Mutating a nanobody against 8-oxo-dGTP diphosphatase

Our target is an 8-oxo-dGTP diphosphatase from the Terrabacteria group: MTEENYAPGQVDVVGAVILANGRVLAARRGASMSLAGYWEFPGGKIELDEDPQAALRREVLEELGCEIEVGPRIETTRHEYSFGTVMFTSFWATIDDGEPIASEHSELRWCTPNELSDLRWAPADLPTVERVRTLLETNST

Our starting binder is a nanobody, numbered sequentially along its chain: QVQLQESGGGLVQAGGSLRLSCAVSGIPASEYTAYWYRQAPGKQRELVAIIRPNGRALYADSAKGRFTISRDNTKNTVYLQMDNLKPEDTAVYYCNALRNQTKYWGQGTQVTVSS

Computed backbone of the complex, before any changes:
Amino acid sequence: MTEENYAPGQVDVVGAVILANGRVLAARRGASMSLAGYWEFPGGKIELDEDPQAALRREVLEELGCEIEVGPRIETTRHEYSFGTVMFTSFWATIDDGEPIASEHSELRWCTPNELSDLRWAPADLPTVERVRTLLETNST
Amino acid sequence: QVQLQESGGGLVQAGGSLRLSCAVSGIPASEYTAYWYRQAPGKQRELVAIIRPNGRALYADSAKGRFTISRDNTKNTVYLQMDNLKPEDTAVYYCNALRNQTKYWGQGTQVTVSS
């Protein structure tokens, strides 16, 4: 997640919940990132006049080196940090081309719904983690 | 030790073409994914194209249809063919190689597109 040099009270961020073979991709923030060592869904800030799905495809290509098909929106949540408010919009996604490479993150991990709870998630991502667990567990029966 | 050296930059008129080269030493061609990035004055560095060891290429939207990334594994060299250049393509272009979660960067080569 890359910060811009604006000084706003709110930042709009997108994240991809990438699903493959019943597993979801989690990415561990690298040492040069804020919240280093915390886990997140890959994504980043929406740029001026950029639609959310385009932002998500751009960020995933940059961070993971793959192309995704962006699926339905999961939710938008608000989280207050000391530097401002993050509005986090998450989408289901599937990989269209390529395989994820950890180019900026320190680690990538494909998690079952149960394994998601084992990770230390960035606070802004936590509500979406619980939503995703619930949705996947309900649909797997 | 791993070194990346870009070359092929320069001044070109809009509509023209350039071919950038990135000579890689210190890692075998089969062991890294290569990237081209660019950074225009006052802007953040952005991804242009990716090429995997097996030759699979992916492109940022700004590059699709005009730029082609390629690699010659016998020379351990990565290329960026840039066609139909526009003034907004003016930037420093950087080669990057990723191996075992370690990034190796070149020093960059300037591309300037005059209108």

Every structure here is computed, and every outcome is a judgment of the modelled interface, never a measurement.

Let's begin with the site. The binder's Leu47, Ile50 and Leu58 gather around Leu61 on a target helix. Its Arg52 reaches the backbone of two target loops, while its Arg56 and Lys64 form salt bridges with the target's Asp97 and Glu67. Thr33 in CDR1 rests on target Ile101, and CDR3 lies against target Ser103 and Ser106. We compare each mutant with the template, meaning the best design so far.

The first mutant combines Y35W and R52P. Tyr35, in CDR1, only grazes the target's Ser103. Arg52, in CDR2, hydrogen-bonds to the target backbone at Gly65 and Glu99 and leans on Ile101. This mutant is a far poorer predicted binder, and the model cannot place it with confidence. Proline cannot donate those hydrogen bonds, which is a plausible cause, but either mutation could be responsible.

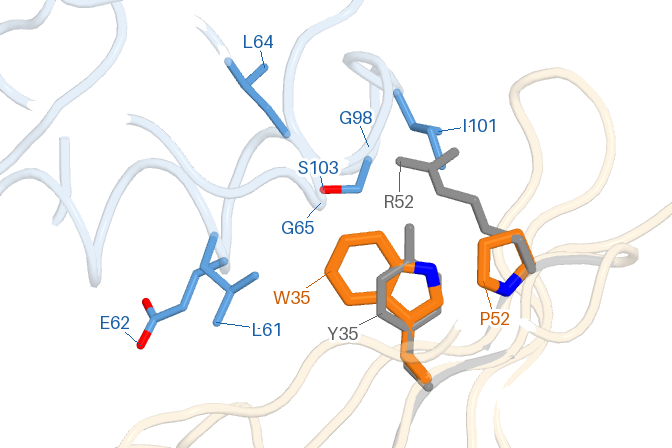
Y35W and R52P laid onto the template's pose near target Gly65, Ile101 and Ser103, with old side chains gray, new ones orange and target residues blue. Dashes in these pictures mark polar contacts in a single prediction; the discussion ignores those that don't recur across predictions.

Next is L98F, in CDR3, where the leucine sits against target Ser103. The mutation is expected to hurt badly, and no reliable pose emerges. Phenylalanine is still hydrophobic, so perhaps its larger, rigid ring is a poor fit for the space.

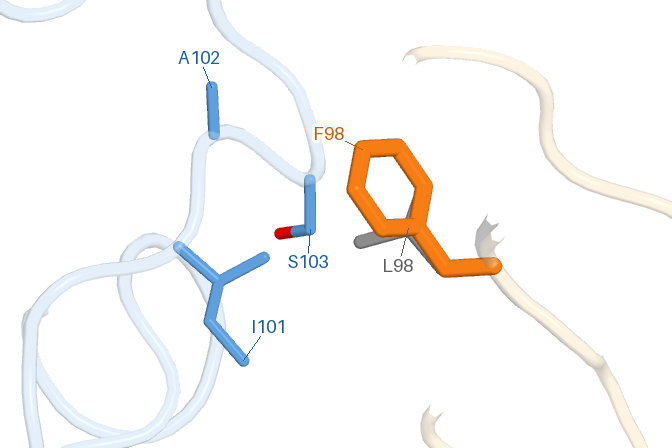
L98F overlaid on the template's pose, beside target Ile101, Ala102 and Ser103.

Y35Q changes only the tyrosine that brushes target Ser103. It comes out far behind in the prediction, with no dependable placement. So faint a contact does not explain so large a loss.

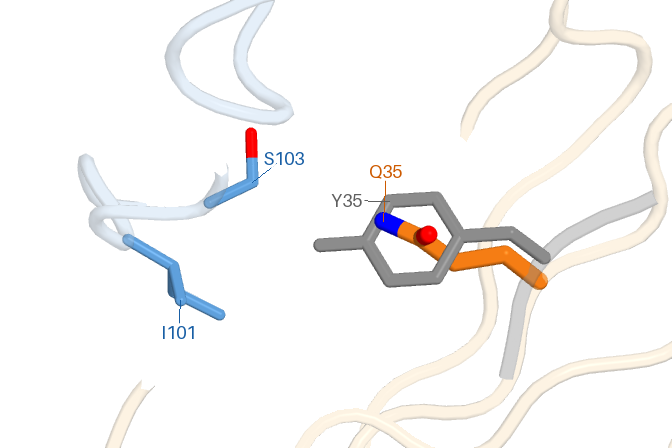
Y35Q with target Ile101 and Ser103.

Now take T33V, at the threonine resting on target Ile101. This mutant is a better predicted binder and becomes the template. Valine touches the same isoleucine. It keeps threonine's branched shape but has a methyl in place of the hydroxyl, which probably suits a hydrocarbon neighbour better.

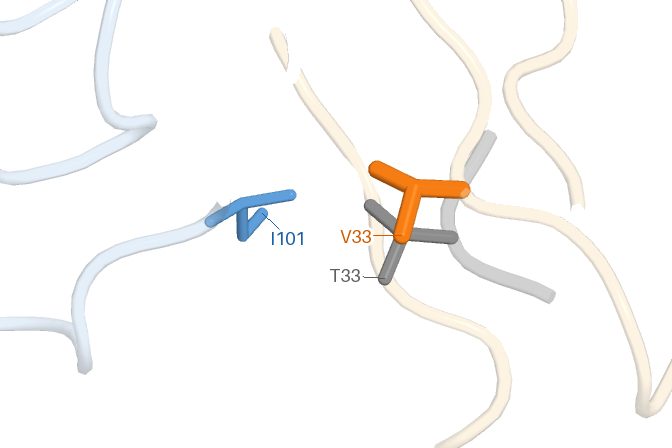
T33V beside target Ile101.

With Val33 in place, R52G removes the side chain that links the target's Gly65, Glu99 and Ile101. By the model, the mutant is much less likely to bind, and its position on the target is uncertain. This time the change at 52 stands alone, so we can infer that the arginine's contacts matter, although glycine may also loosen CDR2.

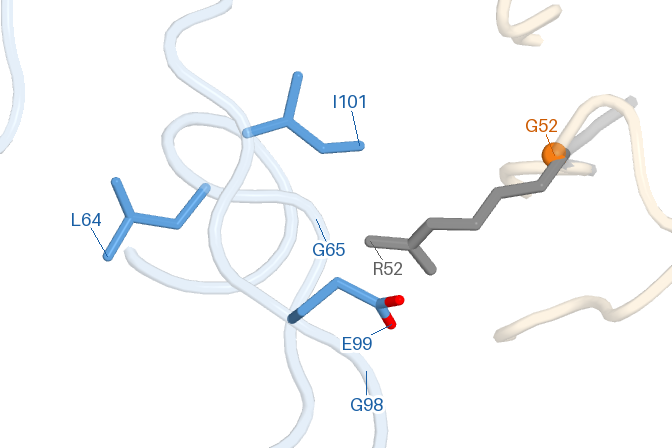
R52G laid onto the template's pose, with target Gly65, Glu99 and Ile101.

L98D puts an acid in place of the leucine that meets target Ser103. It falls far behind in the prediction and yields no convincing complex. Burying a carboxylate is costly, and the target's nearby Glu104 may repel it. Taken with the phenylalanine result, this suggests that both shape and hydrophobicity count here.

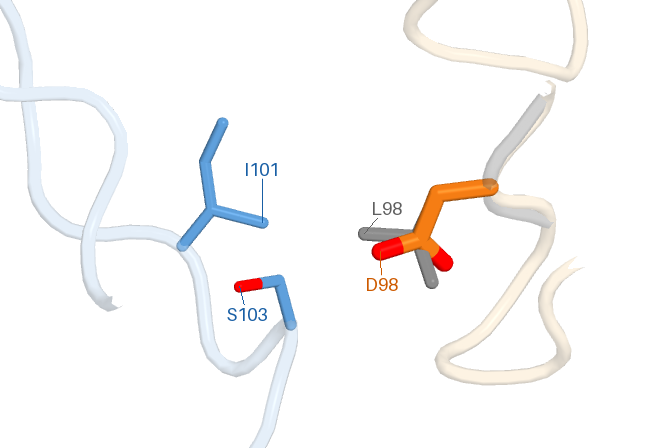
L98D superimposed on the template's pose, near target Ile101 and Ser103.

I50M and R52Y come together in CDR2. Ile50 lies against target Leu61 and Gly65, and Arg52 has its backbone hydrogen bonds and its contact with Ile101. The pair is expected to hurt greatly, and the model finds no pose it trusts. Tyrosine probably cannot reproduce arginine's array of hydrogen-bond donors, though we cannot separate its effect from the methionine's.

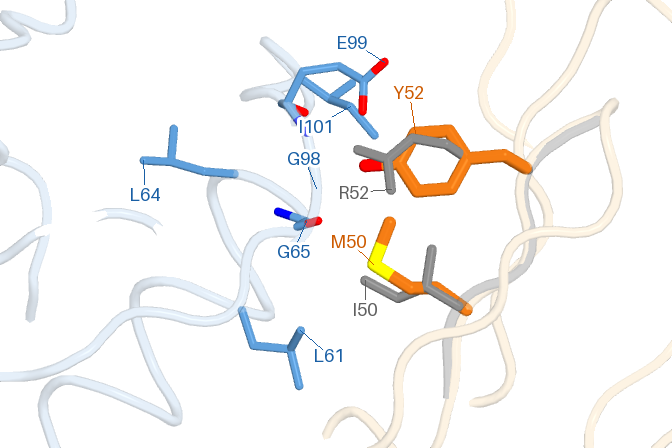
I50M and R52Y laid onto the template's pose, among target Leu61, Gly65, Glu99 and Ile101.

Further along CDR2, Y59R replaces a tyrosine that only skims target Leu61 and Glu67. The result is a much poorer predicted binder. The arginine retains just a glancing contact with Leu61, and that small difference leaves the size of the drop unexplained.

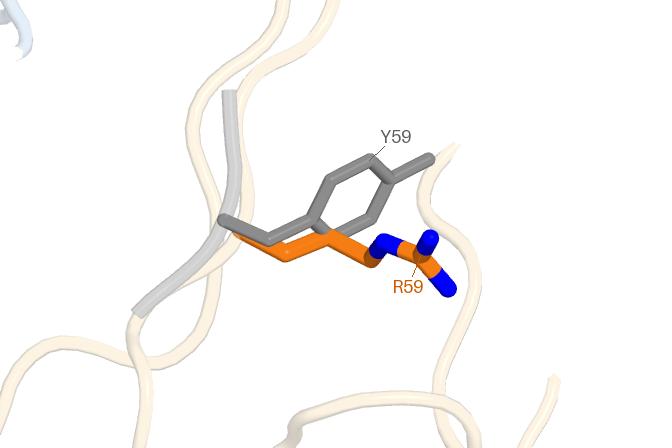
Y59R, with no target residue close enough to be drawn.

R56K exchanges one positive side chain for another. In the current template, Arg56 makes only light contact with target Asp97 and Gly98. The prediction comes out about level, so the template keeps arginine. The lysine forms a salt bridge with Asp97, suggesting that either cation can serve beside this acid.

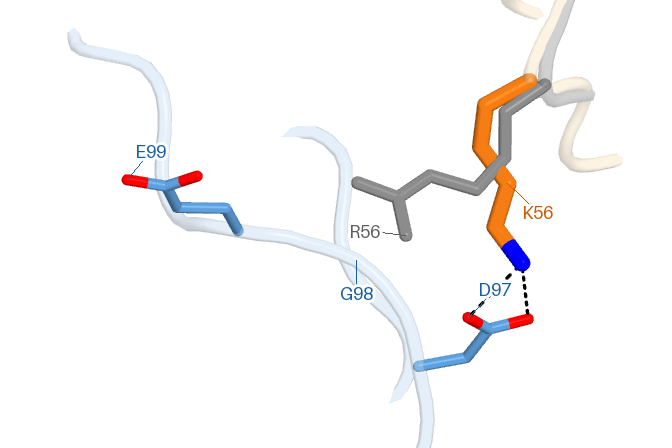
R56K with target Asp97, Gly98 and Glu99.

Now consider I50L with L58S. Ile50 touches target Leu61 and Gly65, while Leu58 spreads across target Leu61, Cys66, Glu67 and Asp97. This mutant comes out ahead in the prediction, and both mutations join Val33 in the template. Leu50 keeps the isoleucine's partners. Ser58 hydrogen-bonds to the backbone of Gly65 and rests against Glu67, and the binder's Tyr59 gains a backbone hydrogen bond to Glu67. A small polar residue may let CDR2 settle closer to the target's strand, but neither mutation is tested alone, so the credit belongs to the pair.

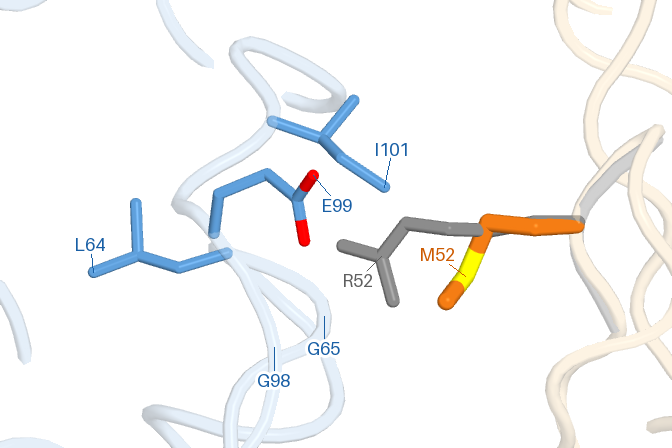
R52M laid onto the earlier template's pose, with target Gly65, Glu99 and Ile101.



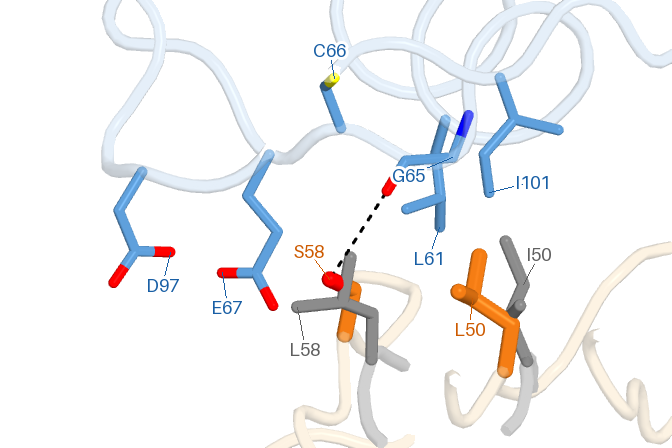
I50L and L58S among target Leu61, Gly65, Cys66, Glu67 and Asp97.

The next mutant pairs Y59M with Q101L. Tyr59 now has its backbone hydrogen bond to target Glu67, and the binder's Gln101, in CDR3, hydrogen-bonds to the backbone of target Ser106. Predicted binding is about unchanged, and the template stays. Met59 keeps the bond to Glu67, as a backbone interaction can, while Leu101 trades the Ser106 bond for contact with target Ala102. Position 59 may accept an uncharged replacement more readily than arginine, though the two are tried on different templates.

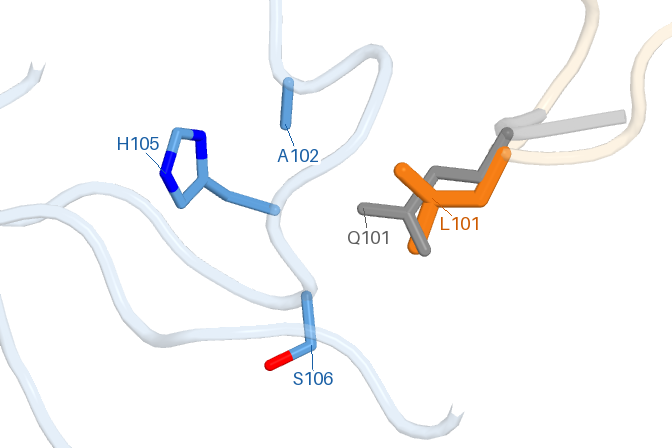
Q101L with target Ala102, His105 and Ser106.

Q101G strips away the glutamine side chain that reaches target Ser106. The model makes this mutant far less likely to bind and cannot dock it reliably. Since leucine also gives up that hydrogen bond, the likelier cause is lost bulk or a floppier CDR3.

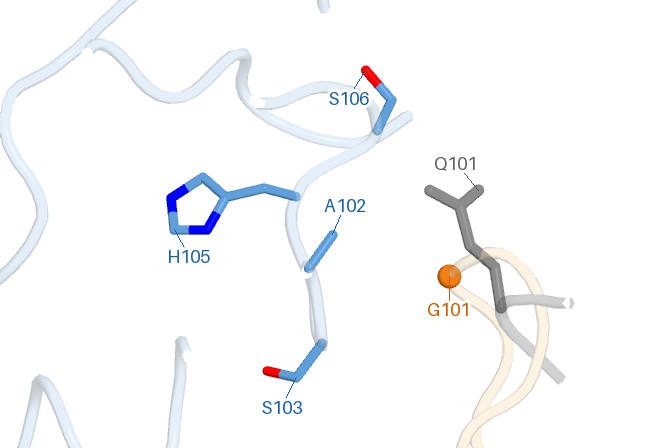
Q101G near target Ala102, Ser103, His105 and Ser106.

Q101L by itself replaces the same glutamine and its bond to Ser106. It is about as good a predicted binder as the template, which retains glutamine. The leucine lies against target Ala102 and Ser103, so packing apparently makes up for the hydrogen bond.

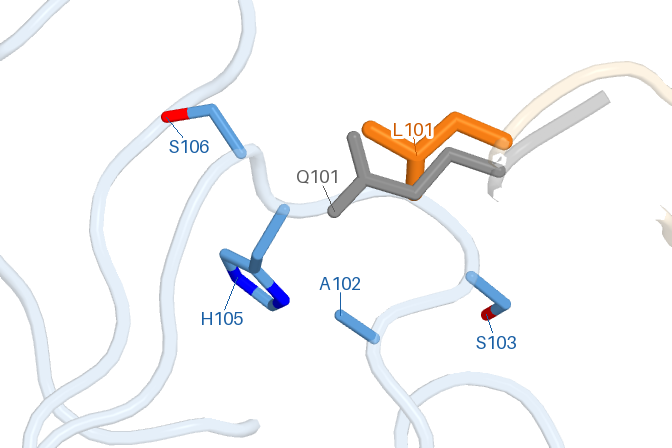
Q101L alongside target Ala102, Ser103, His105 and Ser106.

Y35R revisits the CDR1 tyrosine, here in slight contact with target Ile101 and Ser103. The mutation is expected to help, and it enters the template. Arg35 itself only grazes target Glu62 and Ser103, but the binder's Tyr37 now presses against Glu62 and hydrogen-bonds to it, while its Leu47 loses touch with that glutamate. The positive charge may steer Glu62 toward Tyr37. Neither glutamine nor tryptophan offers such a charge, although both are tried on the starting design, and tryptophan only alongside R52P.

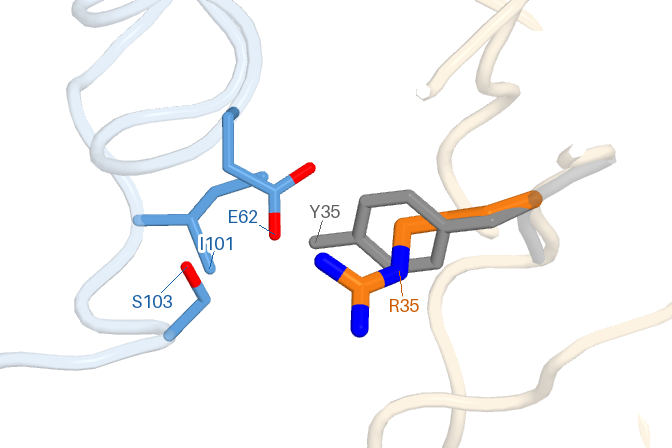
Y35R with target Glu62, Ile101 and Ser103.

The best design overall carries T33V, Y35R, I50L and L58S, and is a far better predicted binder than the start: QVQLQESGGGLVQAGGSLRLSCAVSGIPASEYVARWYRQAPGKQRELVALIRPNGRASYADSAKGRFTISRDNTKNTVYLQMDNLKPEDTAVYYCNALRNQTKYWGQGTQVTVSS

Its interface is modelled with confidence. The binder's Arg56, Lys64 and Lys103 form salt bridges with target Asp97, Glu67 and Glu104, and its Asp61 pairs with target Arg57. Ser58 still rests on Glu67, though its hydrogen bond to Gly65 no longer appears.

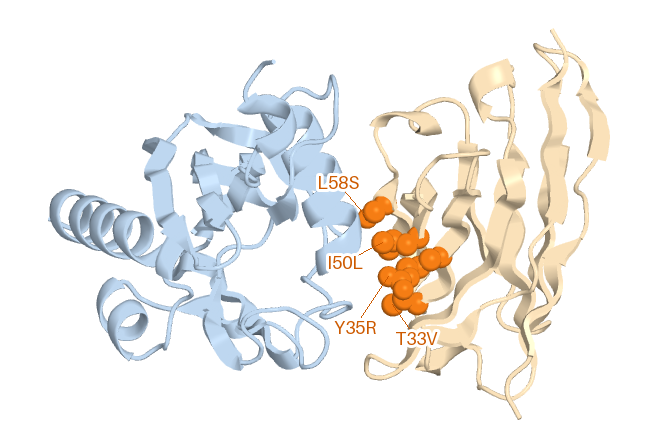
The whole final complex, with the target pale blue, the binder pale orange and side chains that differ from the start as orange spheres.

So what does this target want? The predictions favor arginine at binder position 52, bonded to the backbone of Gly65 and Glu99. Around it they favor moderately sized aliphatic side chains: valine at 33 against Ile101, leucine at 98 against Ser103, and leucine at 50 paired with a small serine at 58. They favor positive charges facing this acidic surface, with arginine or lysine at 56 and arginine at 35, near Tyr37 and its partner Glu62. Binder position 101 accepts glutamine or leucine, and 59 accepts tyrosine or methionine. What they advise against is replacing Arg52, or putting phenylalanine or aspartate at 98, glutamine at 35, arginine at 59 or glycine at 101.